# Substitutions in a nanobody against a PAAR repeat-containing protein

The target was a PAAR repeat-containing protein from the Burkholderia cepacia complex.

Target sequence: MKRPICVGDATTHGGVVKTASSTFDLDGRKVALLHDVVSCPEHGDNPIMECGEGYSEGGRKWVVHRCRTRCGSQVIASSTGMKIA

Starting nanobody, numbered sequentially along the chain: DVQLVESGGGSVQAGGSLRLSCAASGKTDSLLAMGWFRQAPGKEREGVAAGYIFGTRRYYADSVKGRFTVSLDNAENTVYLQMNSLKPEDTALYYCAASDRPYGRLLSPTFWNYWGQGTQVTVSS

Modelled complex:
């Protein structure tokens, strides 16, 4: 599984994940769900349009590393947690 | 399915240390959490130490806090339990556990859906 995206994670357009609608907390930051909002300096606030295959909450799946946003950016998981390869 | 194999158990004098290891194999891509449980004869299985794989926060039973440390090695698909300052009361069969569920109480046995066979830890006076 790719690493989940949390509020505050960066985008490839220089924005950040602004909202995270899940109740799942990783180290004090909530995991984002499909259609949560990113900022973008070039394109303004816009929603995340892709999600992972696994977990969901209230019918919305978790957003994972490199999911795309409407403006074409990708969300990048910040890292120091451990992964299972 | 996921298979869990524990190692590192054994006998030690009170005050000693042991390090348990648990290697996960199979369909590990869906795992979110790993942890350690123990069961002494005549007692209920209890949570010892656990954590989410992608997080750094770790959860410990009050009886082991400050003495035991759980860690996860992403590159090896392995969870460890470092047990220091061991007491006779720590004598138990220690189980590795894994879960693909995002929500629940990590020290509750019902959160976990994959279990190892267990490794015996015996602490003598």
């Amino acid at each position: 599984m790719k690493r989940p995206i949390c509020v505050g994670d960066a985008t490839t357009h220089g924005g950040v994940v602004k909202t995270a609608s899940s109740t799942f907390d990783l180290d004090g930051r909530k995991v984002a769900l499909l259609h949560d909002v990113v900022s973008c300096p070039e394109h303004g606030d816009n929603p995340i349009m892709e999600c992972g295959e696994g977990y969901s909450e209230g019918g919305r799946k978790w957003v994972v590393h490199r999911c795309r946003t409407r403006c074409g950016s990708q969300v990048i998981a910040s890292s120091t947690g451990m992964k299972i390869a | 399915d996921v298979q869990l194999v524990e190692s590192g158990g054994g006998s030690v004098q009170a005050g000693g240390s042991l390090r348990l290891s648990c290697a996960a194999s199979g369909k590990t891509d869906s795992l979110l959490a790993m942890g350690w449980f123990r069961q002494a004869p005549g007692k209920e299985r209890e949570g010892v130490a656990a954590g989410y794989i992608f997080g750094t926060r770790r959860y410990y039973a009050d009886s082991v806090k400050g003495r035991f440390t759980v860690s996860l090695d992403n590159a090896e698909n392995t969870v460890y339990l470092q047990m220091n300052s061991l007491k006779p009361e720590d004598t138990a069969l220690y189980y590795c556990a894994a879960s693909d569920r995002p929500y629940g109480r990590l020290l509750s046995p019902t959160f976990w859906n994959y279990w190892g066979q267990g490794t015996q830890v015996t602490v003598s006076s």

All structures and binding changes described here were predicted by computation, and none was measured.

1. The binder substitutions p.Ile53Trp/p.Gly55Lys were computed to be strongly unfavorable relative to the parent (the best design so far, here the starting nanobody). In CDR2, Ile53 had grazed target Met82, and Gly55 target Leu26 and Asp27. The variant had no reliable pose, perhaps because the larger side chains crowded this loop.

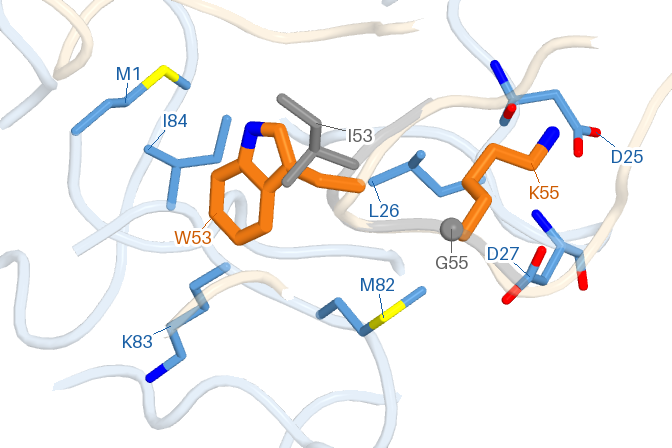
Substitutions p.Ile53Trp/p.Gly55Lys on the parent's pose near target Leu26, Asp27 and Met82, with old side chains gray, new ones orange and target residues blue. Each close-up shows one of several predicted models, with close polar atoms joined by dashes; only those that persist from model to model count as bonds in the text.

2. With p.Asp29Ser/p.Ile53Val, the design matched the parent in silico and was not retained. CDR1 residue 29 kept its hydrogen bond to target Met1, a backbone-to-backbone link that needs no particular side chain. Valine gave up only Ile53's marginal contact with target Met82.

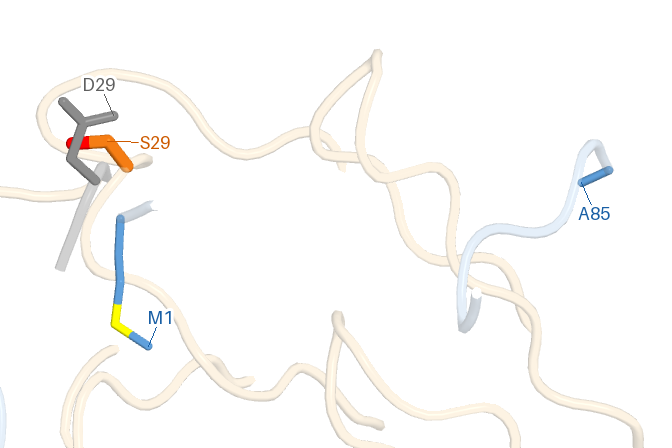
Substitution p.Asp29Ser beside target Met1 and Ala85.

3. The design p.Asp29Trp/p.Phe54Tyr/p.Pro102Met underperformed badly in silico. Besides the Asp29 backbone bond, the parent had Phe54 of CDR2 resting against target Met1, Arg3, Pro4 and Leu26, and Pro102 of CDR3 against target Phe24, Tyr55 and Trp62. All three side chains grew and no dependable pose emerged, so the cause could not be assigned.

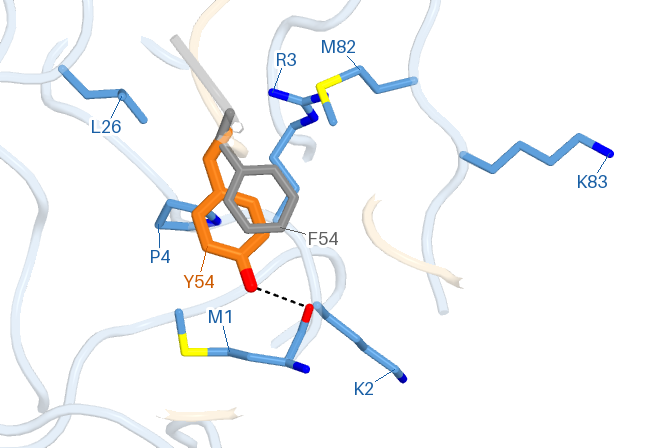
Substitution p.Phe54Tyr among target Met1, Arg3, Pro4 and Leu26.

4. Combining p.Ser30Ile/p.Gly55Gln/p.Thr56His was computed to be highly unfavorable. Ser30 of CDR1 had bonded through its backbone to target Tyr55, while Thr56 of CDR2 had hydrogen-bonded to target Asp27 through both backbone and side chain. The variant could not be placed with confidence; added bulk at positions 55 and 56 may have obstructed the approach to Asp27.

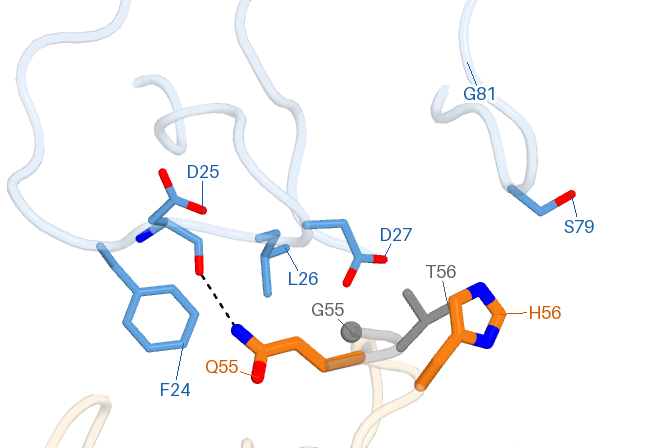
Substitutions p.Gly55Gln/p.Thr56His near target Leu26, Asp27 and Gly81.

5. For p.Ile53Val/p.Tyr103Phe/p.Trp112Tyr, the computed effect was unfavorable, and the pose uncertain. Tyr103 of CDR3 had lain against target Phe24 and hydrogen-bonded to target Glu57 and Trp62, which phenylalanine, lacking the hydroxyl, could not reproduce. That loss was a plausible cause, since Val53 had been tolerated in design 2 and Trp112 had no stable target contact.

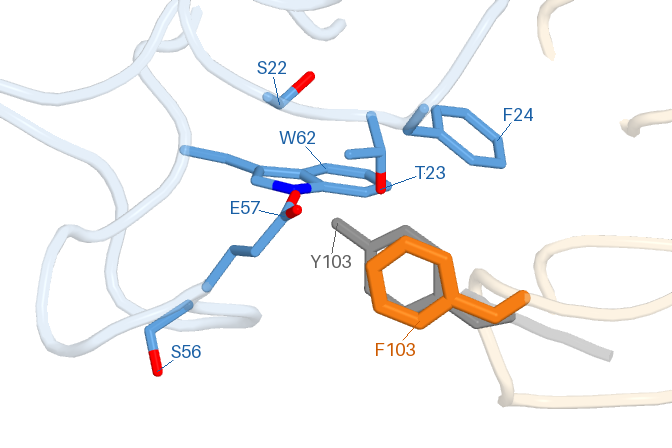
Substitution p.Tyr103Phe near target Phe24, Glu57 and Trp62.

6. The single substitution p.Tyr103Asn outperformed the parent in silico and was carried forward. The tyrosine's contacts gave way to a hydrogen bond with the backbone of target Thr23, a natural partner for a short amide. The pose shifted: binder Tyr52 reached target Leu26 and Phe54 reached target Trp62, while Asp29 lost its bond to target Met1 and Pro102 left Trp62. The gain may therefore have reflected reseating as well as the new bond.

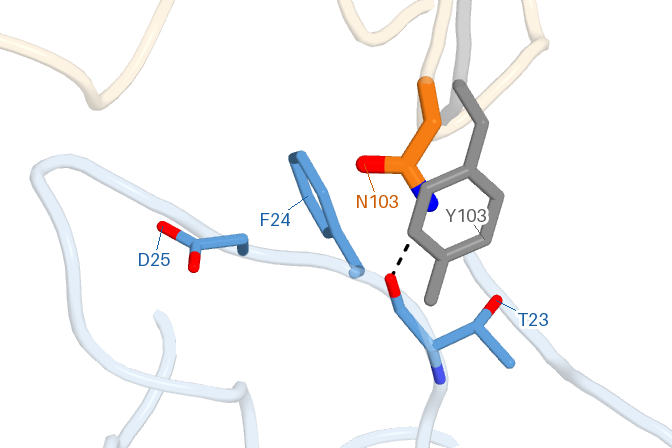
Substitution p.Tyr103Asn beside target Thr23, Phe24 and Asp25, with the old binder overlaid on the new pose.

7. On this new parent, p.Phe54Leu was computed to be strongly unfavorable. The binder's ring had contacted target Met1, Lys2, Arg3, Pro4 and Trp62. Leucine kept the backbone bond to Arg3 but packed against only Pro4 and Trp62, suggesting that hydrophobicity alone could not replace a broad aromatic face.

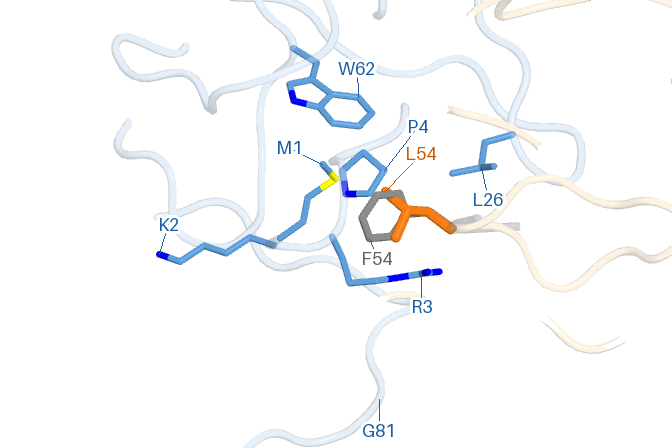
Substitution p.Phe54Leu among target Met1 to Pro4 and Trp62.

8. Introducing p.Asn103Asp gave a design that underperformed in silico. Aspartate merely brushed target Thr23, and contact with target Leu26 passed from binder Tyr52 to Phe54. Although similar in shape to asparagine, a carboxylate cannot donate a hydrogen bond to a backbone carbonyl, and nearby target Asp25 may have repelled it.

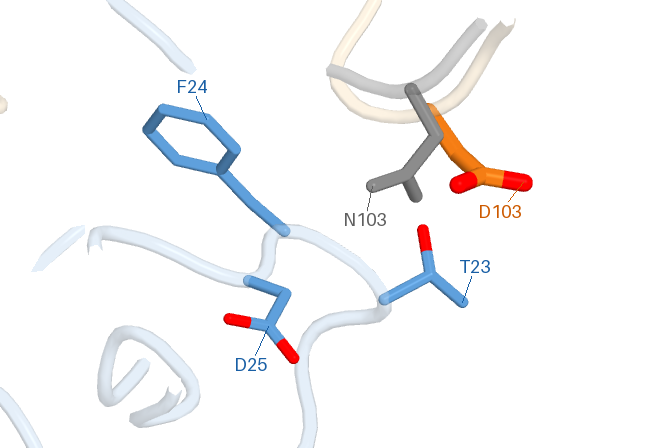
Substitution p.Asn103Asp beside target Thr23, Phe24 and Asp25.

9. The pair p.Leu32Thr/p.Gly55Arg underperformed by a wide margin in silico and yielded no trustworthy pose. Leu32 of CDR1 had nestled against target Phe24, Tyr55 and Trp62, an aromatic cluster that a smaller, polar threonine would probably cover less well. Arginine also added bulk where Gly55 had skimmed the target, and either change could have been responsible.

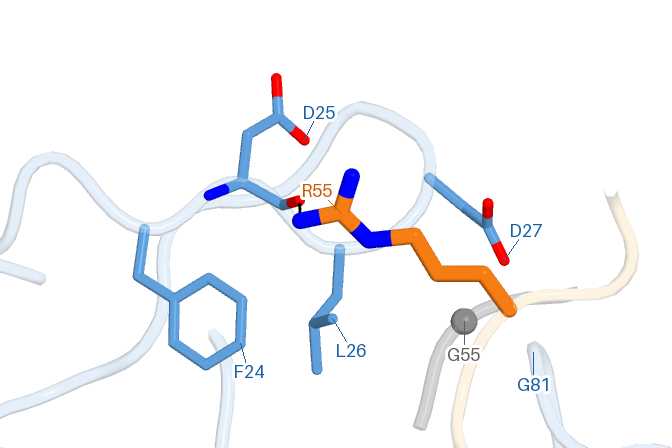
Substitution p.Gly55Arg near target Leu26, Asp27 and Gly81.

10. A large unfavorable effect was computed for p.Tyr52Arg/p.Ile53Val/p.Ser108Leu. Tyr52 of CDR2 had packed against target Phe24 and Leu26, whereas arginine only grazed these and Asp25 in a shifted pose. Positions 53 and 108 made no lasting target contact before or after, so exchanging a ring for a charge on this nonpolar surface was the likeliest cause.

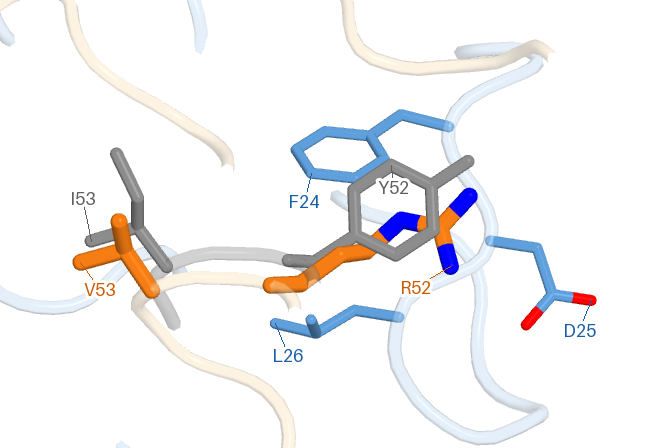
Substitutions p.Tyr52Arg/p.Ile53Val near target Phe24, Asp25 and Leu26.

11. The substitution p.Thr56Ser was computed to be roughly neutral, and the parent was kept. Serine preserved both hydrogen bonds to target Asp27 but lost the packing against target Gly81, so threonine's methyl group apparently contributed little.

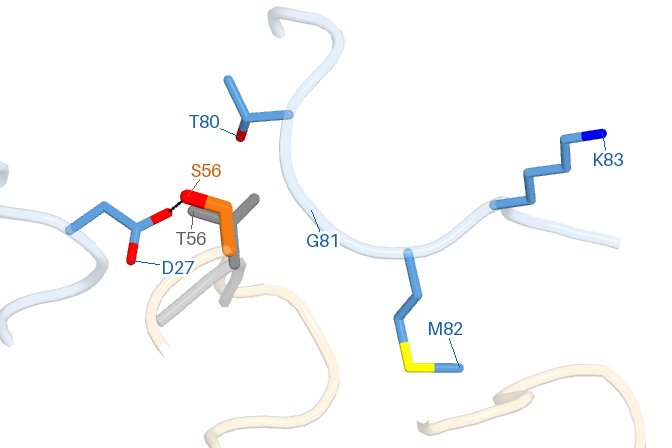
Substitution p.Thr56Ser near target Asp27 and Gly81.

12. The design p.Thr56Ala/p.Pro102Val outperformed the parent in silico and replaced it. Alanine retained only the backbone bond to target Asp27, showing that the hydroxyl was dispensable in this combination. Valine, like proline, lay against target Phe24 and Tyr55, and binder Asn103 gained a bond to the backbone of target Asp25. Removing proline's constraint may have let CDR3 settle, although neither substitution was tested alone.

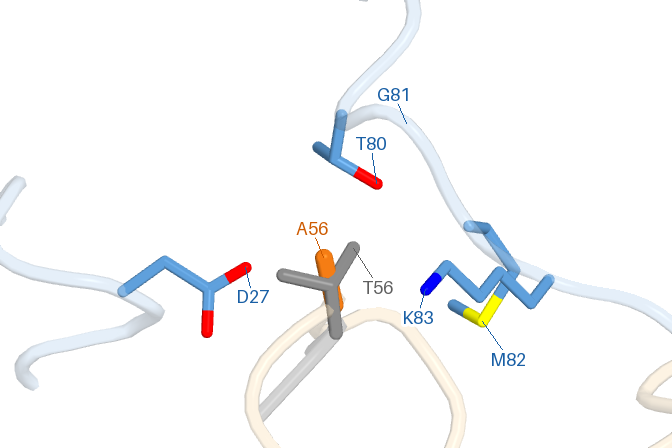
Substitution p.Thr56Ala near target Asp27 and Gly81.

13. Together, p.Arg57Asn/p.Asn103Phe were computed to be very unfavorable, leaving the pose unresolved. Arg57 of CDR2 had rested on target Asp27 and bonded to it through its backbone. Phenylalanine could not supply Asn103's hydrogen bonds to the target backbone at Thr23 and Asp25, a likely but unproven source of the loss.

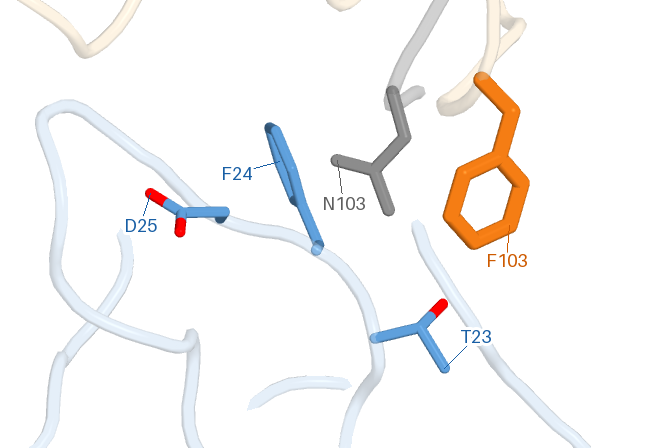
Substitution p.Asn103Phe on the parent's pose beside target Thr23, Phe24 and Asp25.

14. With p.Gly55Ala/p.Asn103Tyr, the design underperformed severely in silico and had no credible pose. Restoring tyrosine removed the amide that bonded to target Thr23 and Asp25, while alanine added a methyl group close to target Leu26 and Asp27. Because the two came together, the cost of that small addition remained unknown.

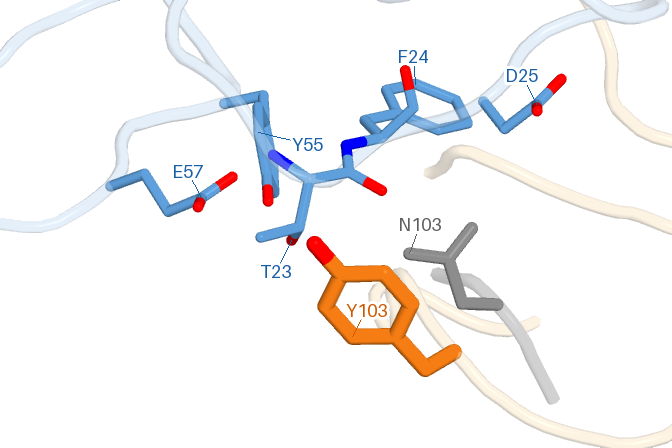
Substitution p.Asn103Tyr on the parent's pose near target Thr23, Asp25, Tyr55 and Glu57.

15. The combination p.Asp29Met/p.Arg58Leu/p.Val102Ile was computed to be favorable and became the parent. Met29 packed against target Met1 and Glu53, where aspartate had made only glancing contacts. In CDR2, Leu58 reached target Met82, whereas arginine had lacked a steady partner, and Ile102 stayed on target Phe24 and Tyr55.
Binder Ile53 and Gly55 also formed backbone-to-backbone bonds with target Met82, and Phe54 exchanged its bond to target Arg3 for one to Gly81. Added nonpolar contact and backbone pairing probably both helped, but no single substitution could be credited.

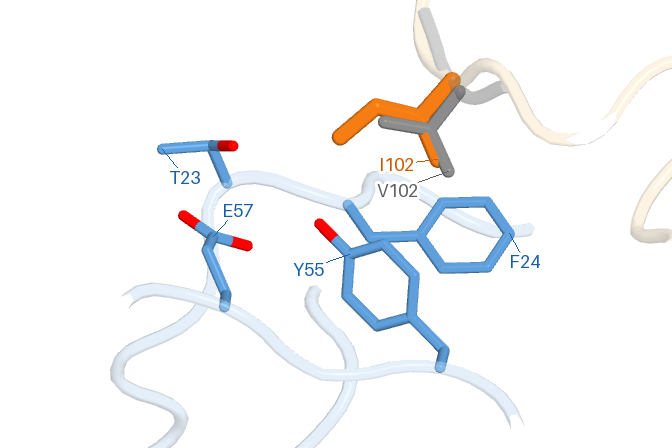
Substitution p.Val102Ile near target Phe24 and Tyr55.

16. The computed effect of p.Phe54His/p.Arg57Asn was sharply unfavorable. Histidine still touched target Met1, Pro4 and Trp62 but lost Lys2, Arg3 and the backbone bond to Gly81. Asn57 kept its backbone bond to target Asp27 and added a side-chain bond and packing there. The smaller, more polar ring at position 54 was thus the more probable cause, in line with design 7.

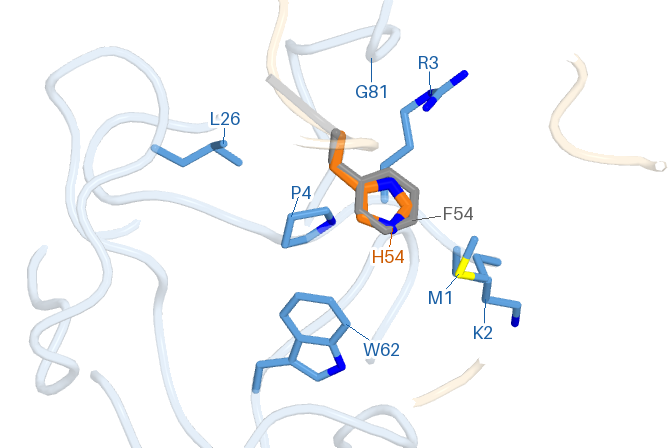
Substitution p.Phe54His among target Met1 to Pro4, Trp62 and Gly81.

17. The design p.Gly55Leu/p.Ala56Gly fell far short of the parent in silico, with no convincing pose. These residues had bonded through their backbones to target Met82 and Asp27, respectively. Leucine may have crowded the pairing, and moving the glycine along may have altered the loop's shape.

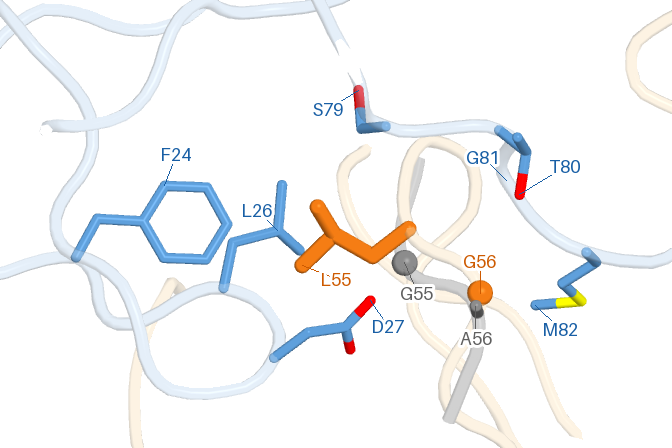
Substitutions p.Gly55Leu/p.Ala56Gly on the parent's pose near target Leu26, Asp27 and Met82.

18. Alone, p.Gly55Leu was computed to be strongly unfavorable, and the pose again could not be determined. Leucine was therefore sufficient for a large predicted loss. Bonding to the backbone of target Met82 probably required either glycine's lack of a side chain or its unusual range of backbone angles.

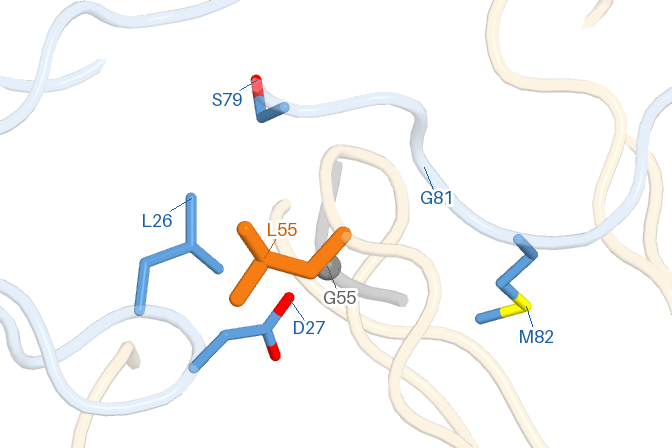
Substitution p.Gly55Leu on the parent's pose near target Leu26, Asp27 and Met82.

19. With p.Phe54Leu/p.Gly55Asn, the design greatly underperformed in silico and lacked a reliable pose. Both residues had paired with the target backbone, at Gly81 and Met82, and Phe54 had also packed widely. Leu54 had already been costly alone, so the contribution of Asn55 could not be separated.

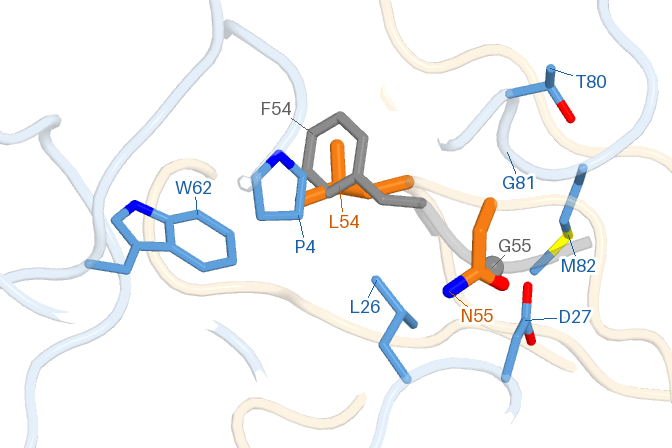
Substitutions p.Phe54Leu/p.Gly55Asn on the parent's pose near target Pro4, Trp62, Gly81 and Met82.

Design 15 was the best overall and far outperformed the starting nanobody in silico, with a confidently predicted interface. It carried p.Asp29Met/p.Thr56Ala/p.Arg58Leu/p.Pro102Ile/p.Tyr103Asn.

Final sequence: DVQLVESGGGSVQAGGSLRLSCAASGKTMSLLAMGWFRQAPGKEREGVAAGYIFGARLYYADSVKGRFTVSLDNAENTVYLQMNSLKPEDTALYYCAASDRINGRLLSPTFWNYWGQGTQVTVSS

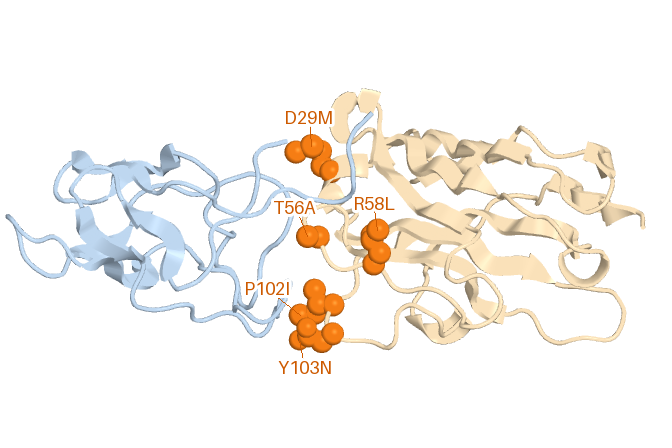
The final complex, with the target pale blue, the binder pale orange and side chains differing from the start as orange spheres.

Against this target, the predictions favored nonpolar packing combined with backbone hydrogen bonds. Binder position 54 was best as phenylalanine, spanning target Met1 to Pro4 and Trp62. Binder Leu32, Tyr52 and a branched aliphatic residue at 102 covered the surface around target Phe24, while a neutral amide at 103 bonded to the target backbone at Thr23 and Asp25. In CDR2, residues 53 to 55 paired with target Gly81 and Met82, and residues 56 and 57 with target Asp27, favoring glycine at 55 and a small residue at 56. At the edges, binder Met29 packed against target Met1, and Leu58 and framework Leu72 against target Met82, with Leu72 also bonding to the backbone of target Lys83.

The predictions disfavored leucine at 54 or 55 and aspartate at 103, each tested alone. Every other replacement of Phe54 or Gly55 also fared poorly, as did threonine at 32, arginine at 52 and aromatic replacements of Asn103, though these appeared only in combinations.